The target is thiamine-phosphate synthase from Nitrospirota: MPSIDFKVYLISDRTKTLGRPLSQVIGEAGRAGIAAVQFREKDLTLREQFEFASEIRSAAKQHKMQFFVNDRVDLCLALDAEGVHLPSSGFPVTVAREILGGSKLIGVSCHSMEEVQRAEWEGADFALLGPVYDTPSKRAYGLPLGIDVFKKVRRSAAIPLFAIGGVDRSKLKEVIDAGADGVAVISAILSSPDVYRECRLLMDEMKRLQGV

The starting nanobody, numbered sequentially along its chain, is: QVQLVESGGGLVQAGGSLRLSCAASGRIFRFNLMGWYRQAPGKQRELVAAINRKGRTRYGDFVKGRFTISRGNAKNTVYLQMNSLSVEDTAVYYCAAHEGYGPWDAVFSPENWDYWGQGTQVTVSS

Predicted complex (target, then binder):
């Protein structure tokens, strides 16, 4: 059975790498100990996604990172990814589980306690809950949940719950104290001028806060 | 052939407690969903409680915190702890199992369950 033991969940965005190739940035993150990456390049055609995800899949494998594909259950199968990550607008979890079976992981993006409860009921392996903090990229989707809502949801959740939305190193203590099993990040890693160092600092602080 | 066998039913005074058990036998499957239904005379079969492989539970509205569903260590056994029983809880209680996960909004339709037990009578006297 696959397991959720990673603590930092890196989500791709090729436009946020300061002009560096995405595979290079992900390789640096993997070398620093980041153990999971989601390929999420929504604006590309399916063919472009397949070709690009194949490249990123190879970089992830080289560094022993678990590889997740955003939304596309068919790409998850075609690339032999460890799992799929479903947005709120994607397949229902039960449908993805029927297609993928028990050997693949399913992560779900959630924005409320009800959505986390649904995801758990339908067979998700982990959930992201956010946005926890205000971010420019999420303002169109309403107000941030806040840390108190995150705490409340964490207490009732039975699957690993990751904090997302405005989370960087300065927020780790608050998020971990609220009970998060890990964090999901995009530009906090991708837009760092020194990806390796930033990932080392994140990983070291996570270990300190979780008593590892 | 999968068989679900209930036990633990019987006669109990109002305010009392019972613990129902259900064991799967035959070819052993790891069911993603197990649960309990009940049917009182002249009533439709209604969900009491359901539990999935990840331990998430859901209850019928009438339970009001009085009952607790759980799974055994082998995960092919399910229990229903029933406390604060009233006469209105008198019914035949059925164990059910489903190989897949059920959808959130329609998980409680009886037609979505793959296997059913023969039922065990619970009678609550005043």

None of these binders has been made or tested, so all structures and binding outcomes are predictions.

The first variant, A50I, is predicted to bind worse than the starting design. The binder's A50, in CDR2, rests its methyl group against the target's W121, and with isoleucine there the complex cannot be placed reliably. The likely reading is that a branched side chain needs more room than the indole leaves.

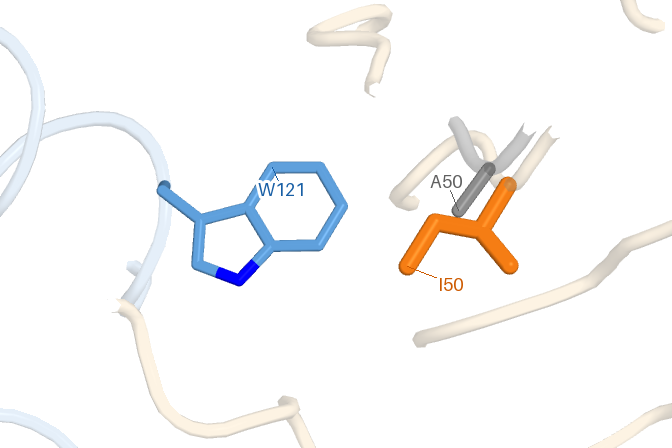
A50I beside the target's W121, with the old side chain in gray, the new one in orange and the target in blue. Only one of the repeated predictions is pictured each time, with dashes for its possible hydrogen bonds; only those that persist from model to model count as bonds in the text.

The predicted outcome for N52L, again compared with the start, is a loss. N52, in CDR2, hydrogen-bonds to the target backbone at E120 and W121. Leucine is similar in size but has no amide to make those bonds, which may be why the variant finds no convincing binding mode.

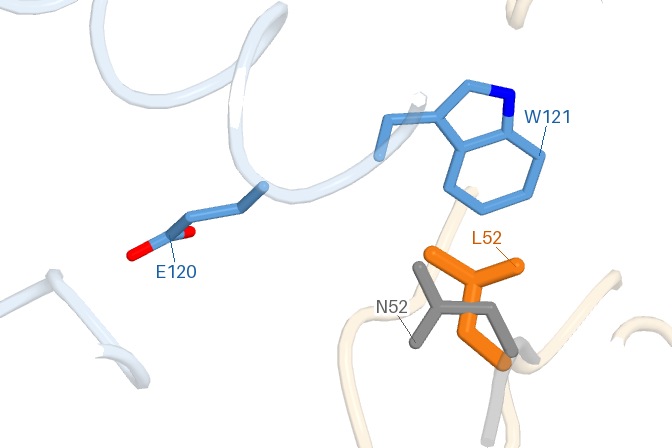
N52L laid onto the earlier design's pose, with the target's E120 and W121.

With R58G, the binder is expected to hold the target less firmly. R58, further along CDR2, lies against the target's W121, and arginine's long chain and flat guanidinium suit an aromatic partner. Glycine offers no such surface, which probably explains its poorly defined complex.

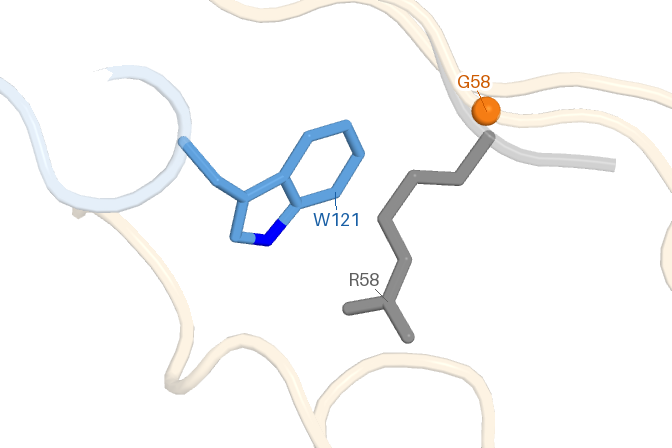
R58G next to the target's W121.

Next come L33V and K54L together, and modelled binding is diminished. L33 in CDR1 touches the target's W121, while K54 in CDR2 forms a salt bridge with its D125. Valine has less reach and leucine has no charge, so either swap could hurt, and no dependable structure emerges to separate them.

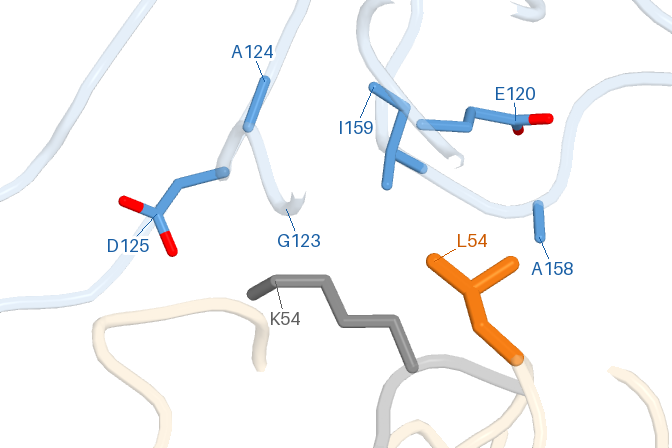
K54L among the target's E120, G123, A124, D125, A158 and I159.

Were the binder to take on R56Q, the computed result would be a loss of binding. R56, in CDR2, lies across the target's Q117, E120 and W121, pairs with the charge of E120 and hydrogen-bonds to the backbone of S156. The variant's placement is uncertain, but glutamine plausibly suffers from keeping much of the bulk while giving up the salt bridge.

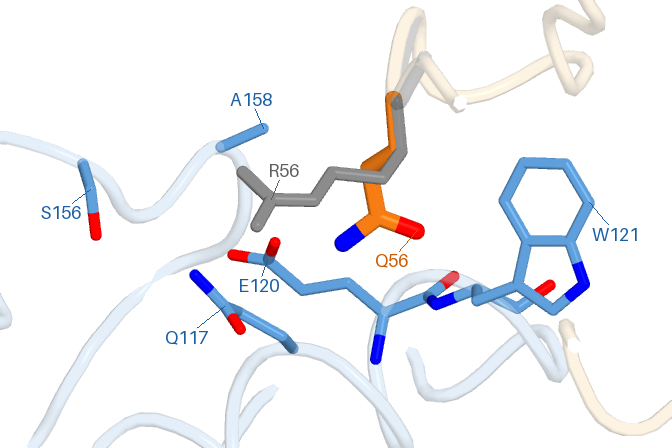
R56Q laid onto the earlier design's pose, near the target's Q117, E120, W121 and S156.

Put simply, R58H with W104S is predicted to make the binder stick less tightly. Histidine shortens the side chain that meets the target's W121. Serine removes a large CDR3 ring that covers the target's Q117, R118 and W121, at a position whose backbone hydrogen-bonds to E122. Losing that ring looks costly, but the new contacts are unclear and the two effects cannot be separated.

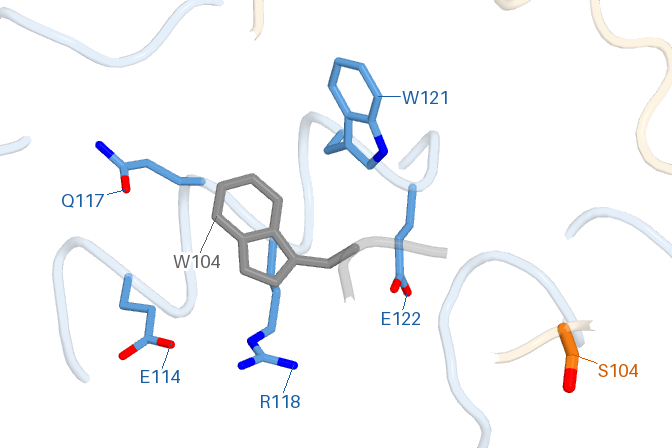
W104S laid onto the earlier design's pose, with the target's Q117, R118, W121 and E122.

The pair R58L and D105Y, set against the start, is worse in predicted binding. One swap replaces the arginine against the target's W121, and the other removes the CDR3 carboxylate that pairs with its R118. There is no trustworthy model of the new contacts, and the loss cannot be assigned to either swap.

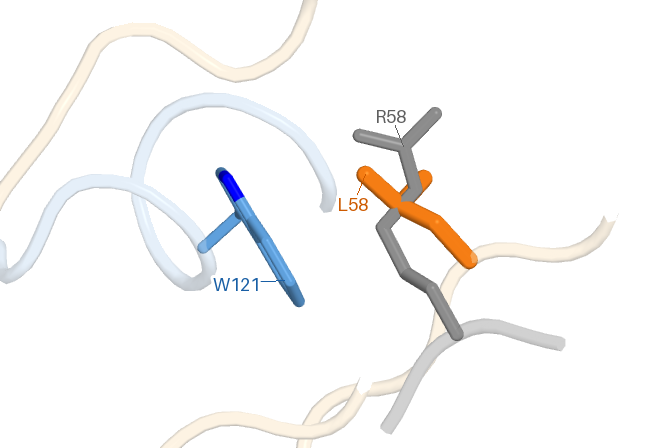
R58L beside the target's W121.

For R56A, the computed binding outcome is a large gain over the start. Alanine gives up the salt bridge to the target's E120, the hydrogen bond to S156 and the contact with Q117, yet still sits against E120 and W121. The binder's K54 now also presses against the target's D125. Perhaps arginine's bulk costs more than its polar bonds repay, and a methyl group lets CDR2 settle closer. This becomes the best design so far.

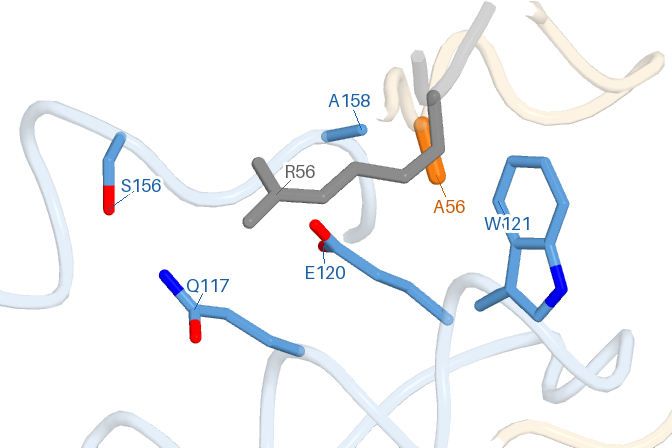
R56A with the target's Q117, E120, W121, S156 and A158.

With Y101T and W104F added, the binder is expected to hold the target far less firmly. Y101, in CDR3, lies over the target's R97, E122 and G123, while the binder's W104 spans Q117, R118, W121 and E122. Both swaps shrink broad aromatic surfaces, and no reliable complex results, though either could be responsible.

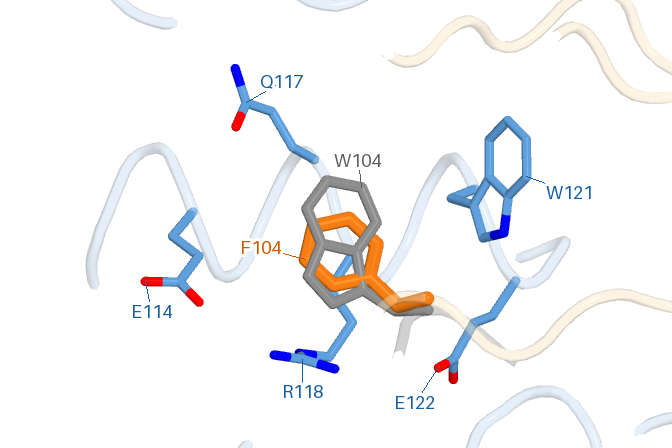
W104F near the target's E114, Q117, R118, W121 and E122.

The next swap is G102A, and modelled binding is enhanced by it. This CDR3 residue hydrogen-bonds through its backbone to the target's W121 both before and after, so the contacts do not explain the gain. Alanine may steady the loop by restricting its backbone. It is carried forward alongside R56A.

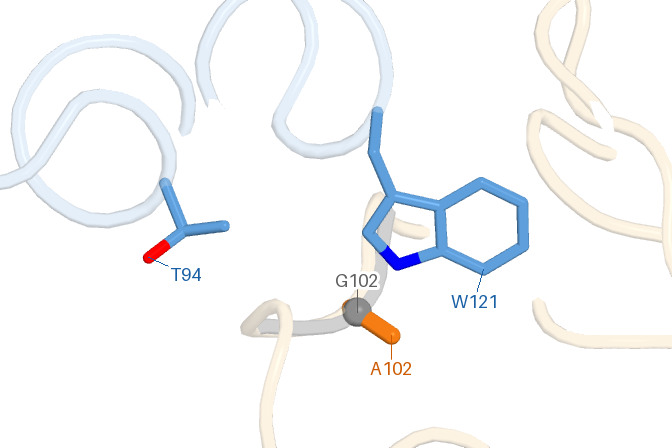
G102A with the target's T94 and W121.

Were this design to take on K54S and D105G, the prediction would be a large loss of binding. The binder's K54, although near the target's positive R97, lies along D125 and I159 and forms a salt bridge with D125, whereas serine only grazes E120. Glycine at 105 loses the salt bridge to the target's R118 and makes no lasting contact. Two charge pairs vanish together, and their shares of the damage are unknown.

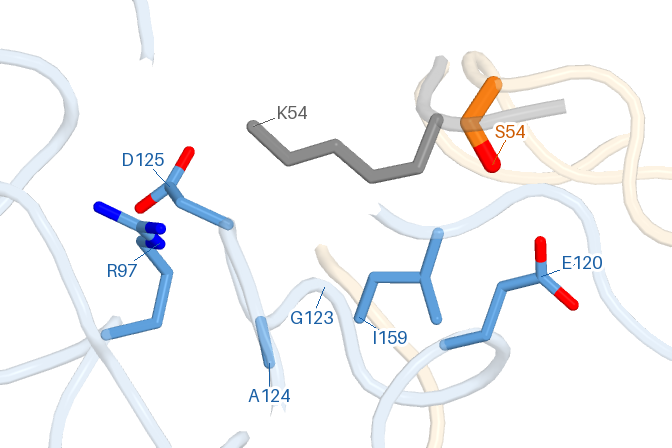
K54S among the target's R97, E120, D125 and I159.

L33I leaves the binder predicted to stick about as tightly as before. Isoleucine meets the target's W121 as leucine does, suggesting that either hydrophobic shape will serve. Elsewhere the salt bridge from the binder's D105 to the target's R118 disappears without evident cost. The best design so far keeps its leucine.

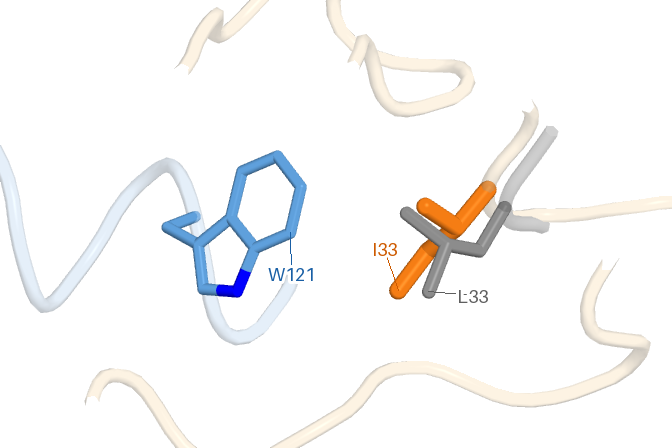
L33I against the target's W121.

L33I together with G100K, compared with the best design so far, is better in computed binding. I33 again touches the target's W121, and the binder's D105 again loses its salt bridge. Where glycine makes no stable contact, K100 reaches from CDR3 to lie against the target's E98 and pair with its charge. The binder's N52 also gains packing against W121. Since L33I alone is neutral, the lysine probably supplies the gain. Both swaps are kept.

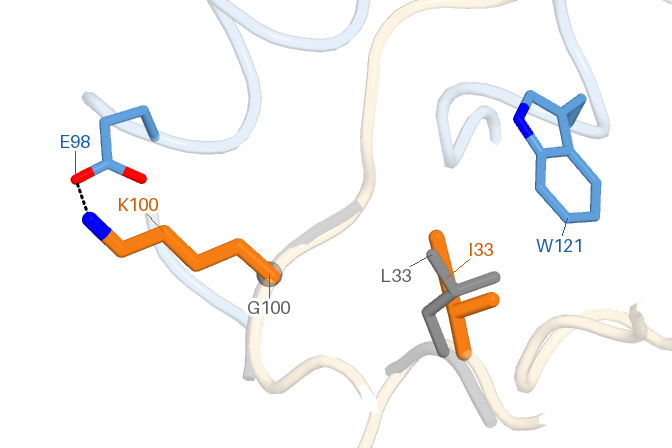
L33I and G100K with the target's E98 and W121.

For I33L with A56V, the predicted outcome against this new design is a loss. Leucine still contacts the target's W121, valine keeps alanine's contacts with E120 and W121, and the binder's P103 picks up the target's T94, so the contacts show no obvious defect. Given the earlier neutral exchange at 33, the likelier cause is crowding by valine's branch.

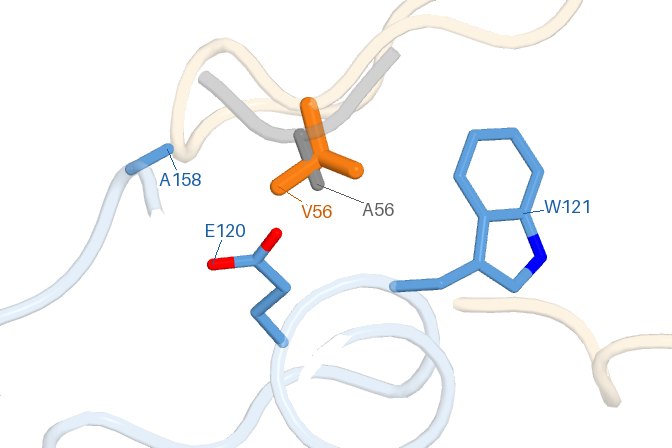
A56V beside the target's E120, W121 and A158.

With A56I, the modelled binder holds the target far less firmly. Isoleucine touches the target's A158 as well as E120 and W121, and the binder's K54 is no longer near the like charge of the target's R97. Both changes sound helpful, so the explanation probably lies in fit: added bulk at 56 may keep CDR2 from seating properly.

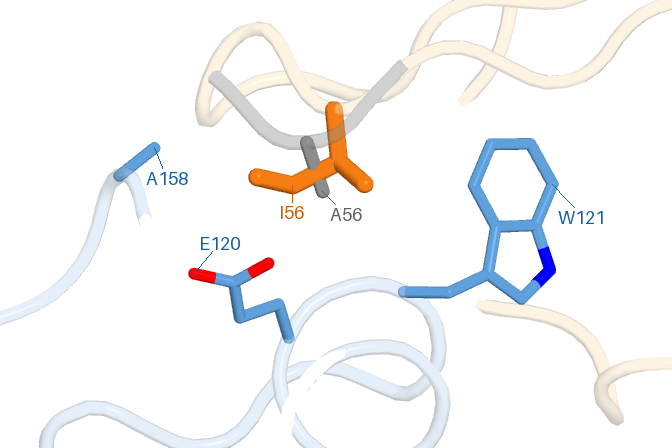
A56I beside the target's E120, W121 and A158.

Here the swap is A102V, and predicted binding is essentially unaffected. Valine retains the backbone hydrogen bond to the target's W121 and adds packing against that residue. There seems to be room for it but little to gain, and alanine stays.

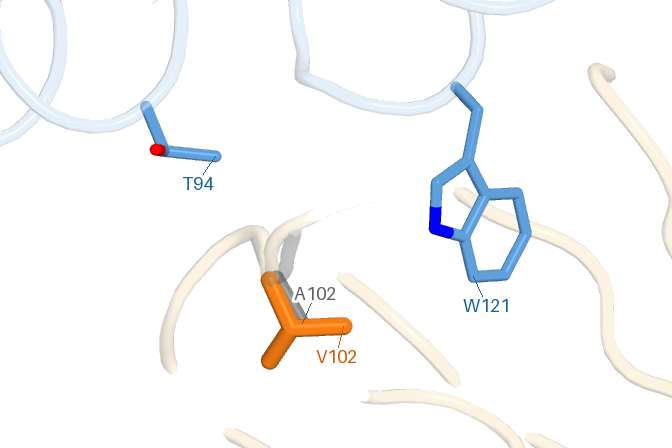
A102V with the target's T94 and W121.

Taking on K54V and V107A would bring a computed loss of binding. Valine at 54 still reaches the target's I159 but loses both the packing and the salt bridge with D125. Alanine at 107, in CDR3, falls short of the target's W121, and the binder's N52 loses its packing there too. Contacts gained by the binder's P103, W104 and D105, with the target's T94, E122 and R118 respectively, apparently do not compensate. Neither swap can be singled out.

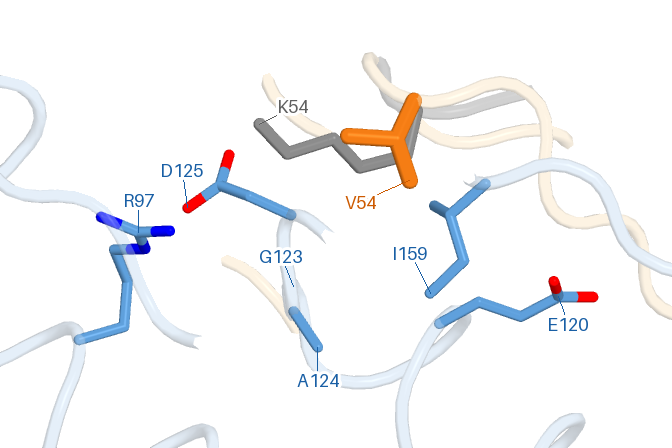
K54V among the target's R97, E120, D125 and I159.

In short, Y101S is predicted to make the binder stick far less tightly. Tyrosine covers the target's R97, E122 and G123, while serine only brushes T94, R97 and E122. The neighbouring K100 also stops lying against the target's E98, although the binder's P103 gains contact with T94. A hydroxyl alone is evidently no substitute for the ring, which may also help position the loop.

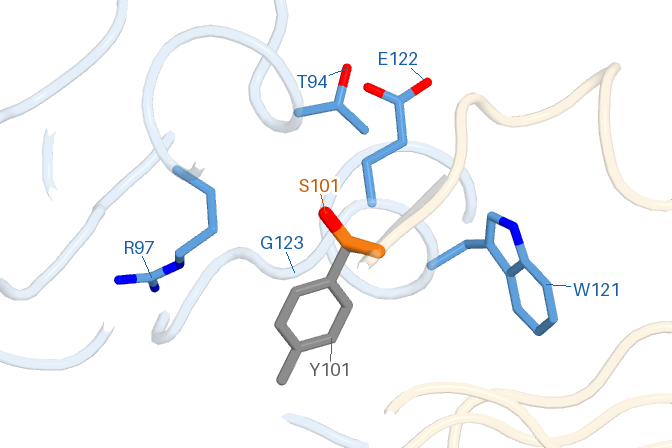
Y101S with the target's T94, R97, W121, E122 and G123.

The best design overall carries L33I, R56A, G100K and G102A, has a confidently modelled interface, and is predicted to bind far better than the start: QVQLVESGGGLVQAGGSLRLSCAASGRIFRFNIMGWYRQAPGKQRELVAAINRKGATRYGDFVKGRFTISRGNAKNTVYLQMNSLSVEDTAVYYCAAHEKYAPWDAVFSPENWDYWGQGTQVTVSS

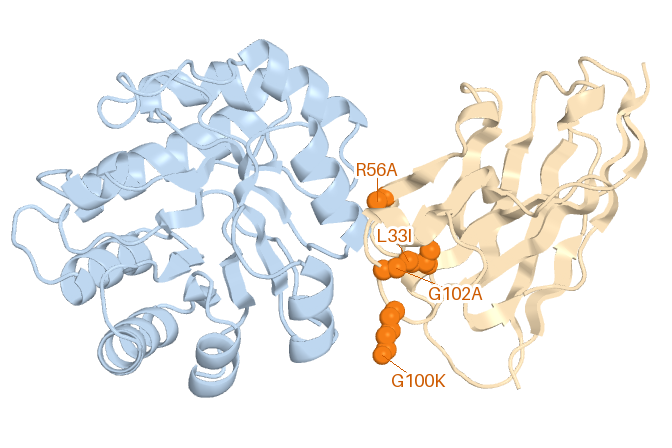
The final complex, with the target in pale blue, the binder in pale orange and the side chains that differ from the start as orange spheres.

The predictions favor a binder that closely surrounds the target's W121. That means leucine or isoleucine at 33, alanine at 50, arginine at 58, tryptophan at 104 and valine at 107, though the last two are only changed alongside other swaps. Asparagine at 52 bonds to the target backbone, and tyrosine at 101 covers the adjoining surface. Alanine is clearly preferred at 56, and alanine or valine suits 102 better than glycine. Around the edge, lysines at 54 and 100 meet the target's D125 and E98, while the salt bridge from the binder's D105 appears dispensable. The models disfavor bulk at 50 and 56, stripping the side chain at 58, a hydrophobic replacement at 52, and smaller residues in place of the CDR3 aromatics. On this surface, close fit appears to matter more than simply adding contacts.